# Nanobody design against a Paraburkholderia GreA/GreB family elongation factor

Target sequence: MRKKIRYLTELDVARLEKSASEPGAPPSREALLDELLDSAEIVEGAQIAANVVTMNSRVTLVDEGSGGSLTWTVVYPQHADIGAGRLNVFSPAGLALLGAKRGDTVRFTPPGGSTQTLKIEKVLFQPEAAGDLAL

Starting nanobody, numbered sequentially rather than by an antibody scheme: DVQLVESGGGLVQPGGSLRLSCAASGDISSINAMGWYRQAPGKQRELVATIFDDGTTIYADSVKGRFTISRDNAKNTVYLQMNSLRPEDTAVYYCNAFRLDDDDRPLSYWGQGTLVTVSS

Co-folded model of the target and the binder:
């Protein structure tokens, strides 16, 4: 099976590694991050394409089966709030989205649930494209 | 086109507070997000806070709990309330307005910047 290449910024990788190794973090986060990095191309934030989902990006998604839509912002765990649409990056959905591009179809299976298949319709906001040069 | 005018910067002691304002005018109906970025001497410009058209906010980790972004839609003005200021918050603060064009390409509009100095 061909693996889709993920595109991550150097800054996001550094922050994700720090987040995954924090005291009290579930030990599975480091393994999940390592798996993501195995399929990733790491780029400077100034060079990342504006259609890539980066940390703090806001995206619209369409369920290809139902046609239903939703909007998520991909955030670090301490900022997560599902009721406000802030999606924990280490969740199955977050890991499926990070580094993917507009137009990609992502699949993930929530714990205790069935596999979901969503298409990334738009990247409504990407900090790098908006002007976050500390990338 | 969109014009942004910042105000509220100044000199303040550590532990103090400032409130920045950014008034937007022009063709503002298509703006998806407004926010604040800052650039300290010798550093790259970084995101501080963003507020989206539905009221959702994001913050840089370094300012969460100390800074609050808010919007007054009647005045087309975005505010940054900065509390518990530290010397490392010293920077020029820029207002930004962000949208996608008809081809979903990003467009940003910038103010001229307002200087915040935190020093004893």
């Amino acid at each position: 099976m061909r693996k889709k290449i993920r595109y991550l910024t150097e800054l996001d990788v550094a922050r994700l590694e720090k987040s995954a190794s924090e005291p009290g973090a579930p030990p599975s986060r480091e393994a999940l991050l390592d798996e993501l990095l195995d399929s990733a191309e790491i780029v400077e934030g100034a060079q990342i394409a504006a259609n890539v989902v980066t940390m703090n990006s806001r995206v619209t998604l369409v369920d290809e089966g139902s046609g239903g839509s939703l909007t998520w912002t991909v955030v670090y765990p301490q900022h997560a709030d599902i009721g406000a649409g802030r999606l924990n990056v280490f969740s199955p959905a977050g890991l499926a989205l990070l580094g993917a591009k507009r137009g990609d179809t992502v699949r993930f299976t929530p714990p205790g649930g069935s596999t979901q298949t969503l298409k990334i319709e738009k990247v409504l906001f990407q900090p790098e494209a908006a002007g976050d040069l500390a990338l | 086109d969109v014009q942004l005018v910042e105000s509220g910067g100044g000199l303040v002691q550590p532990g103090g507070s400032l409130r920045l304002s950014c008034a937007a005018s022009g063709d503002i109906s298509s703006i998806n997000a407004m926010g604040w970025y800052r650039q300290a001497p010798g550093k790259q410009r970084e995101l501080v806070a963003t507020i989206f058209d539905d009221g959702t906010t994001i913050y840089a980790d370094s300012v969460k709990g100390r800074f609050t972004i808010s919007r007054d839609n009647a005045k087309n003005t975005v505010y940054l309330q900065m509390n518990s200021l530290r010397p490392e918050d010293t920077a020029v603060y820029y207002c930004n307005a962000f949208r996608l064009d008809d081809d979903d390409r990003p467009l940003s509009y910038w103010g001229q910047g307002t200087l915040v100095t935190v020093s004893s």

All structures and outcomes here are computed predictions, with no experimental confirmation.

## 1. Binder positions 54 and 106

The mutant replaces D with I at position 54 in CDR2 and P with I at position 106 in CDR3. Predicted affinity is far lower than for the starting design, and no reliable complex emerges. Binder D54 forms a salt bridge with target R58 that isoleucine cannot make, while binder P106 rests against target A50 and A129. Either loss could be responsible.

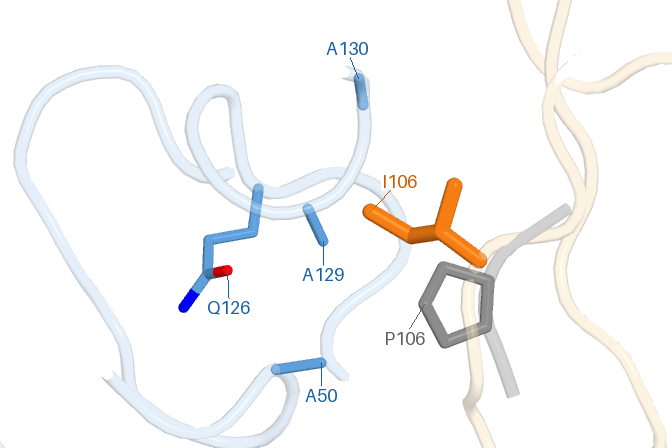
P to I at position 106, overlaid on the earlier pose near target A50, Q126, A129 and A130, with the old side chain gray, the new one orange and target residues blue. In every panel, a dashed line is a polar contact in that particular model; the text follows the consensus of the predictions, so the two can differ.

## 2. Binder position 98

Changing F to P at position 98 in CDR3 lowers predicted affinity sharply and leaves the binding mode uncertain. The original ring lies against target F125 and A130. Proline removes that nonpolar surface and restricts the backbone, and both effects may matter.

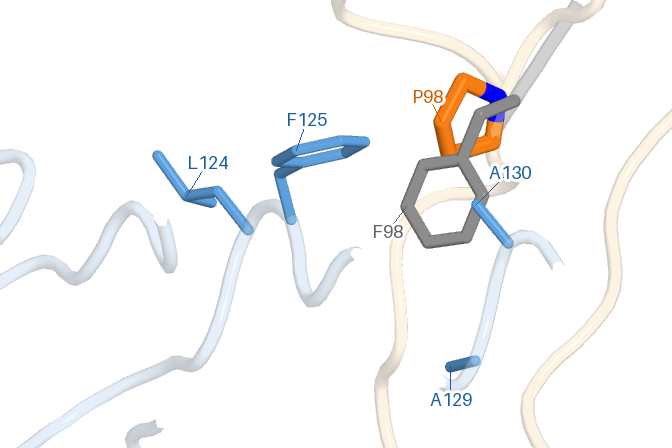
F to P at position 98, with target L124, F125, A129 and A130.

## 3. Binder positions 100 and 104

This mutant combines L to S at position 100 with D to Q at position 104, both in CDR3. Its predicted affinity is much lower, with no dependable placement on the target. Binder L100 touches target L124, and binder D104 pairs with target K122. The replacements take away hydrophobic bulk and a negative charge together, so their effects cannot be separated.

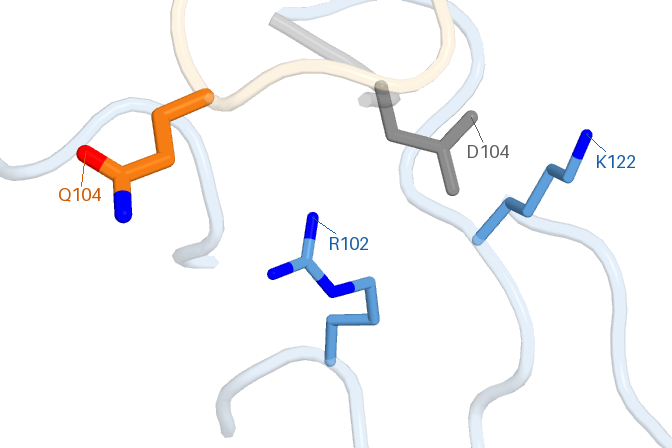
D to Q at position 104, overlaid on the earlier pose near target R102 and K122.

## 4. Binder position 58

With I to Y at position 58 in CDR2, predicted affinity is far lower. The isoleucine contacts target N56 and F125, whereas tyrosine hydrogen-bonds to N56 but leaves F125. Binder framework residues Y37, Q44 and R45 also lose contacts along target G131 to L133. The new hydrogen bond apparently does not make up for the lost packing.

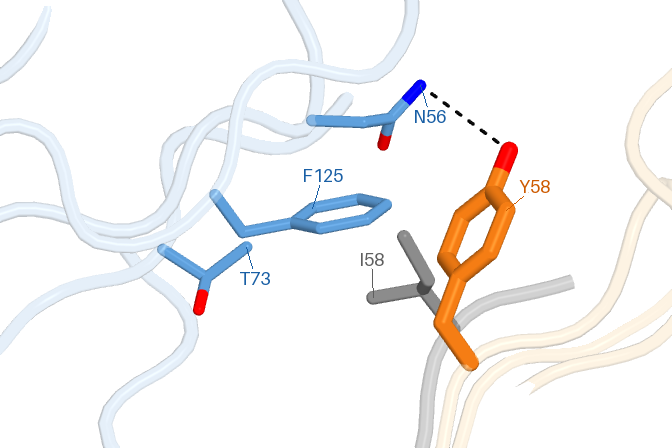
I to Y at position 58, with target N56, T73 and F125.

## 5. Binder positions 58 and 100

The replacements are I to H at position 58 and L to V at position 100. Predicted affinity falls steeply, and the complex is too uncertain to assign contacts. Histidine puts a polar ring where isoleucine meets target F125, and valine shortens the side chain that reaches target L124. Either could weaken the hydrophobic contact with this target strand.

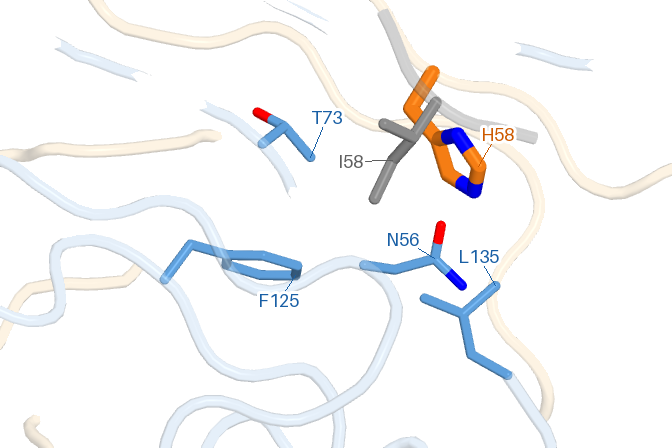
I to H at position 58, with target N56, T73, F125 and L135.

## 6. Binder position 33

A to F at position 33 in CDR1 gives much lower predicted affinity and no credible pose. The alanine sits against target F125, where there is probably too little room for another aromatic ring.

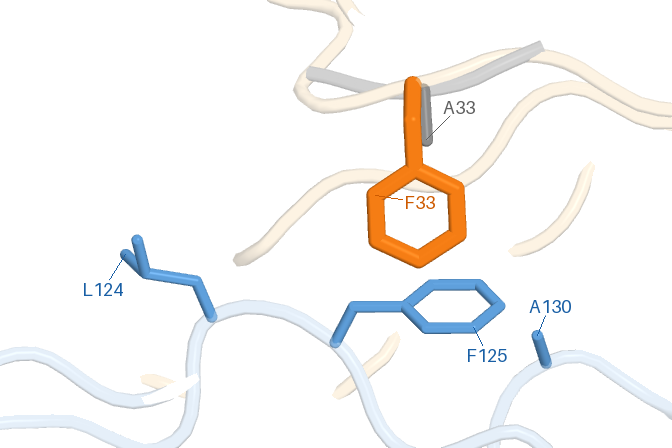
A to F at position 33, overlaid on the earlier pose near target L124, F125 and A130.

## 7. Binder position 34

The mutant carries M to R at position 34 in CDR1. Predicted affinity is higher, making this the best design so far and the basis for the next mutant.

Neither side chain has a consistent target contact, so the gain has no direct explanation. CDR3 does change partners: binder L100 moves from target L124 to A50 and V123, and binder D104 gives up packing against target K122 and gains a hydrogen bond to target N51. Binder N96 loses its hydrogen bond to the target A130 backbone. Position 34 usually faces a nanobody's core, so the replacement may act by repositioning the loops.

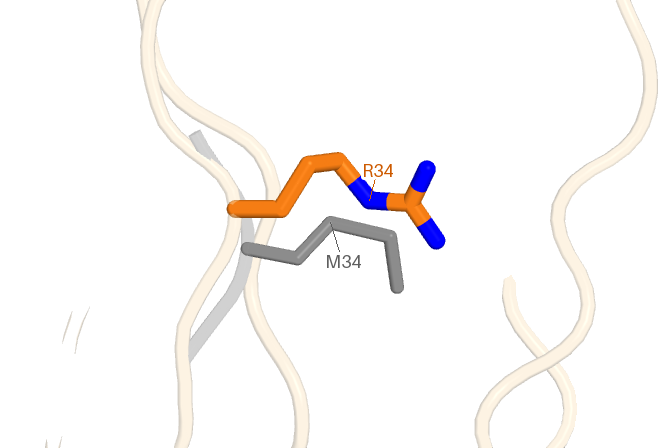
M to R at position 34, with no target residue near enough to draw.

## 8. Binder positions 99 and 108

Two CDR3 replacements, R to Y at position 99 and S to N at position 108, leave predicted affinity about the same, and neither is kept. Position 99 has no stable target contact in either form. Binder S108 hydrogen-bonds to the target A130 backbone, while N108 bonds to the A129 backbone and rests against A130. Binder W110 loses touch with target G131, so the changes may roughly cancel.

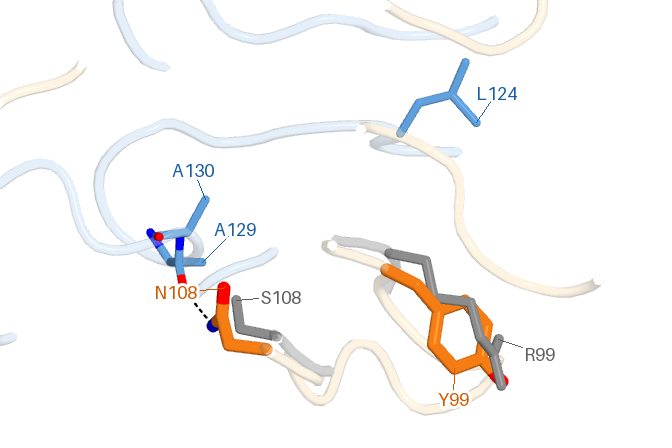
S to N at position 108 and R to Y at position 99, with target L124, A129 and A130.

## 9. Binder positions 32 and 108

Here N to D at position 32 in CDR1 accompanies S to N at position 108. The mutant has higher predicted affinity and becomes the best design so far, carrying both replacements forward along with R34.

Binder D32 retains the asparagine's contact with target L124 and adds a salt bridge to target K122. Binder N108 again bonds to the target A129 backbone. Elsewhere, binder Y37 gains a hydrogen bond to the target A130 backbone, T56 gains one to target R58, and F98 reaches target L124, while some contacts with target N56, Q78 and H79 go. The new charge pair is a plausible contributor, but neither replacement is tested alone here.

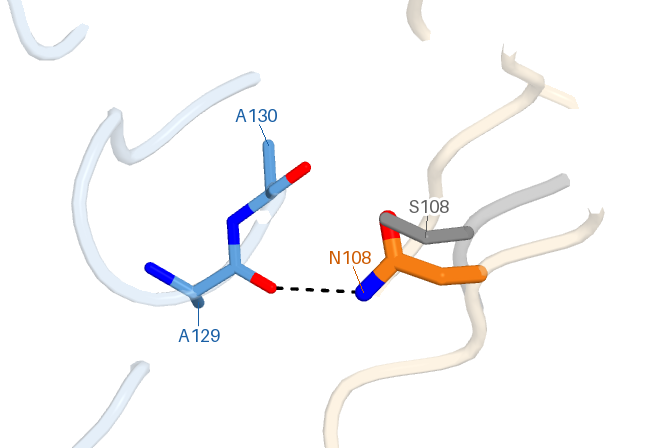
S to N at position 108, with target A129 and A130.

## 10. Binder position 100

Predicted affinity is lower with L to I at position 100. In the best design so far, binder L100 fits against target A50, N51 and V123. Isoleucine loses N51, and binder F98 loses target L124. The two side chains are equally large, so isoleucine's branching nearer the backbone probably fits this site less well.

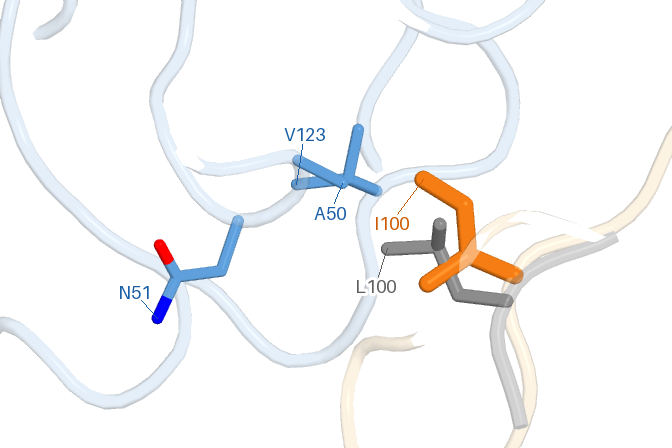
L to I at position 100, with target A50, N51 and V123.

## 11. Binder positions 100 and 106

Pairing L to I at position 100 with P to A at position 106 gives lower predicted affinity. The losses of mutant 10 recur, and binder A106 keeps target A129 but no longer reaches A50 as proline does. The isoleucine alone produces a similar decline, so the alanine has no clear effect of its own.

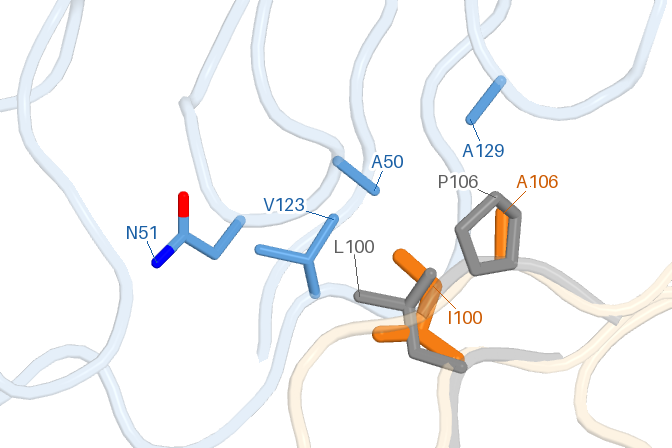
L to I at position 100 and P to A at position 106, with target A50, N51, V123 and A129.

## 12. Binder positions 32 and 104

This mutant has D to E at position 32 and D to Y at position 104, and its predicted affinity is far lower. Binder E32 still touches target L124 but misses the K122 salt bridge, suggesting that length matters as well as charge.

In the best design so far, binder D104 hydrogen-bonds to target N51 and forms a salt bridge with target R102. Tyrosine replaces these bonds with broader packing and a hydrogen bond to the target V123 backbone. Binder Y37, R45 and I58 also lose contacts. The added surface seems not to offset the combined losses.

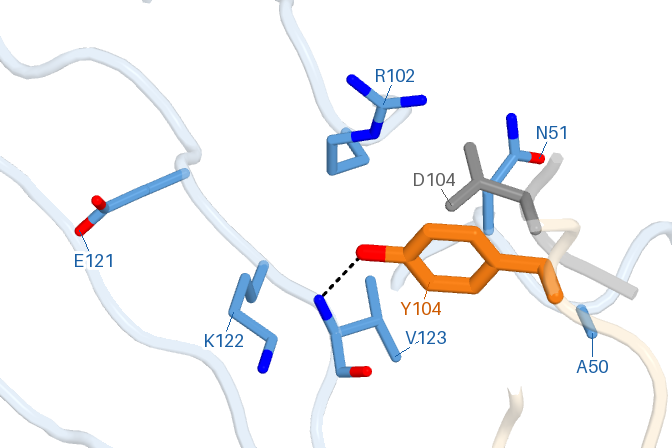
D to Y at position 104, with target A50, N51, R102, E121, K122 and V123.

## 13. Binder position 58

After I to L at position 58, predicted affinity is essentially unchanged, and the isoleucine stays. Leucine preserves the contact with target F125 and adds N56. Binder R45 gains packing against target G131, while binder T56 loses packing against target R58. Set beside the tyrosine mutant, this suggests that an aliphatic side chain reaching F125 is what counts.

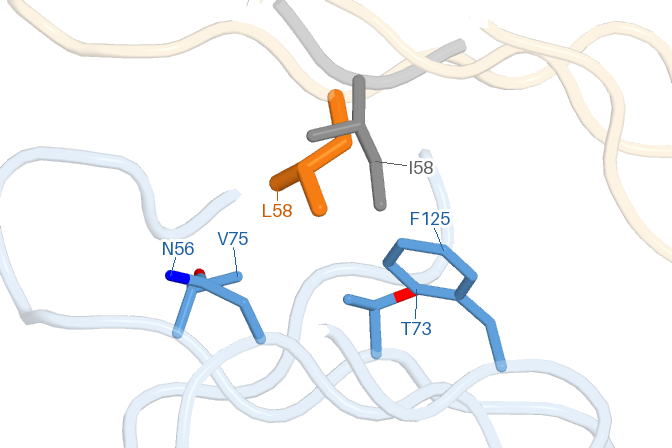
I to L at position 58, with target N56, T73, V75 and F125.

## 14. Binder positions 28 and 58

I to L at position 28 in CDR1 joins I to L at position 58. Predicted affinity holds about level, so neither is adopted. Position 28 makes no lasting target contact with either side chain, and binder L58 again touches target N56 and F125. Binder K64 comes near the similarly charged target R86, at no evident cost.

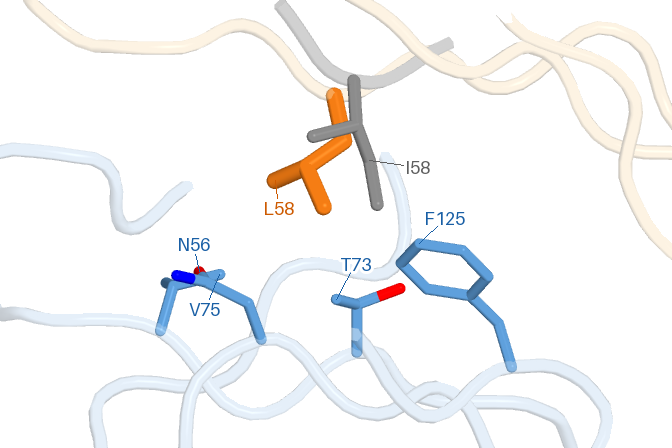
I to L at position 58, with target N56, T73, V75 and F125.

## 15. Binder positions 52 and 104

The mutant combines F to L at position 52 in CDR2 with D to I at position 104. Predicted affinity is much lower. Binder L52 still meets target R58 and F125, as the phenylalanine does, but binder I104 loses the bonds to target N51 and R102 and only grazes A50.

The nanobody shifts, gaining a salt bridge from its D53 to target R58 while its D32 leaves target K122 and L124. Losing the acidic anchor at position 104 could explain this, although the smaller side chain at 52 may contribute.

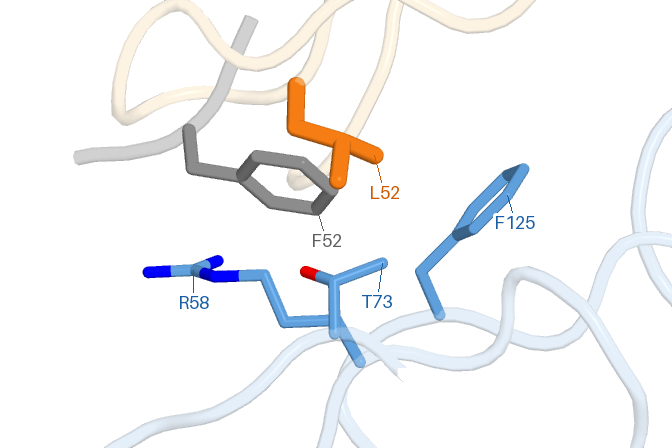
F to L at position 52, with target R58, T73 and F125.

## 16. Binder positions 33 and 58

With A to D at position 33 and I to T at position 58, predicted affinity drops heavily and no trustworthy pose remains. Binder A33 lightly brushes target L124 and F125, a nonpolar setting likely to disfavor a charge. Threonine also offers F125 less hydrophobic surface than isoleucine. The two effects are not separated.

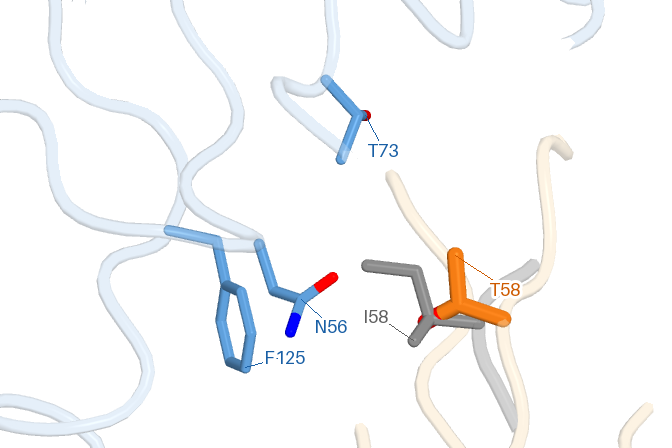
I to T at position 58, overlaid on the earlier pose near target N56, T73 and F125.

## 17. Binder positions 33 and 104

The replacements A to G at position 33 and D to Y at position 104 give far lower predicted affinity and an unresolved binding mode. Glycine removes the methyl group beside target L124 and F125 and may loosen CDR1. Tyrosine removes the charge that pairs with target R102. Either or both could account for the decline.

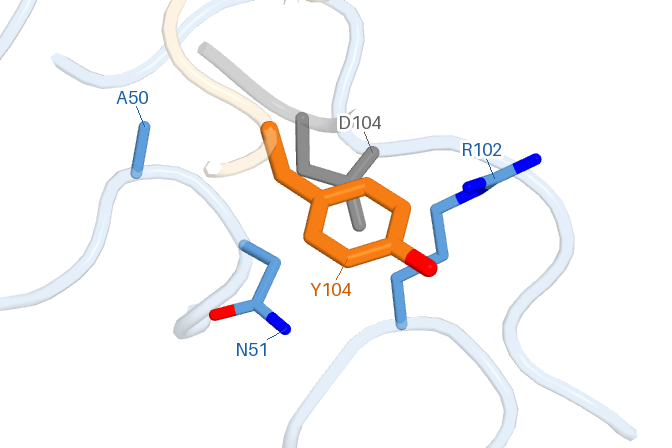
D to Y at position 104, with target A50, N51 and R102.

## 18. Binder positions 32 and 100

This mutant reverts D to N at position 32 and changes L to I at position 100. Predicted affinity is far lower. Binder N32 keeps target L124 but loses the K122 salt bridge, and binder I100 again misses target N51. Binder Y37, R45 and I58 lose contacts too. The decline exceeds that of the isoleucine alone, supporting a contribution from the charge on D32.

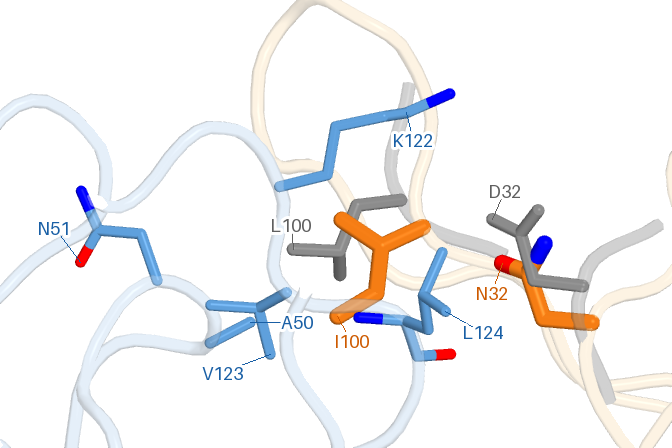
L to I at position 100 and D to N at position 32, with target A50, N51, K122, V123 and L124.

## Final design

Mutant 9 is the best overall, with a confidently modelled interface and far higher predicted affinity than the start. It carries N to D at position 32, M to R at position 34 and S to N at position 108.

Final sequence: DVQLVESGGGLVQPGGSLRLSCAASGDISSIDARGWYRQAPGKQRELVATIFDDGTTIYADSVKGRFTISRDNAKNTVYLQMNSLRPEDTAVYYCNAFRLDDDDRPLNYWGQGTLVTVSS

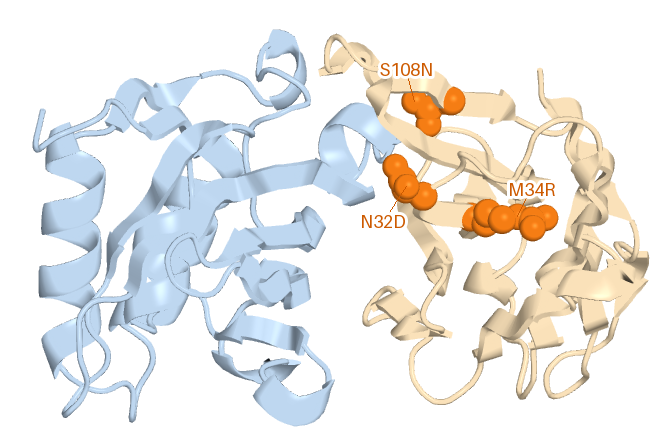
The final complex, with the target pale blue, the binder pale orange and side chains that differ from the start as orange spheres.

## What the target wants from a binder

The predictions favor nonpolar contact around target L124 and F125, supplied by binder F98, F52, T50 and an isoleucine or leucine at position 58. Alanine suits the apparently tight space at binder position 33, and leucine fits better than isoleucine at position 100, against target A50, N51 and V123.

They also favor aspartates facing the surrounding positive charges: binder D32 with target K122, D104 with target R102, and D54 with target R58. The evidence is clearest for D32, as the other two are only replaced alongside further changes. Binder R34 helps for reasons that remain unclear.

Target A129 to A134 offers backbone hydrogen bonds to binder N108 and framework Y37, R45 and L47, and its D132 hydrogen-bonds to the L47 backbone. These framework residues are never varied, so their importance is inferred from the modelled structure alone.

On these predictions, the changes to avoid are a bulky ring at binder position 33, tyrosine at 58, proline at 98, and probably any replacement that breaks one of the salt bridges, even if it adds contacts.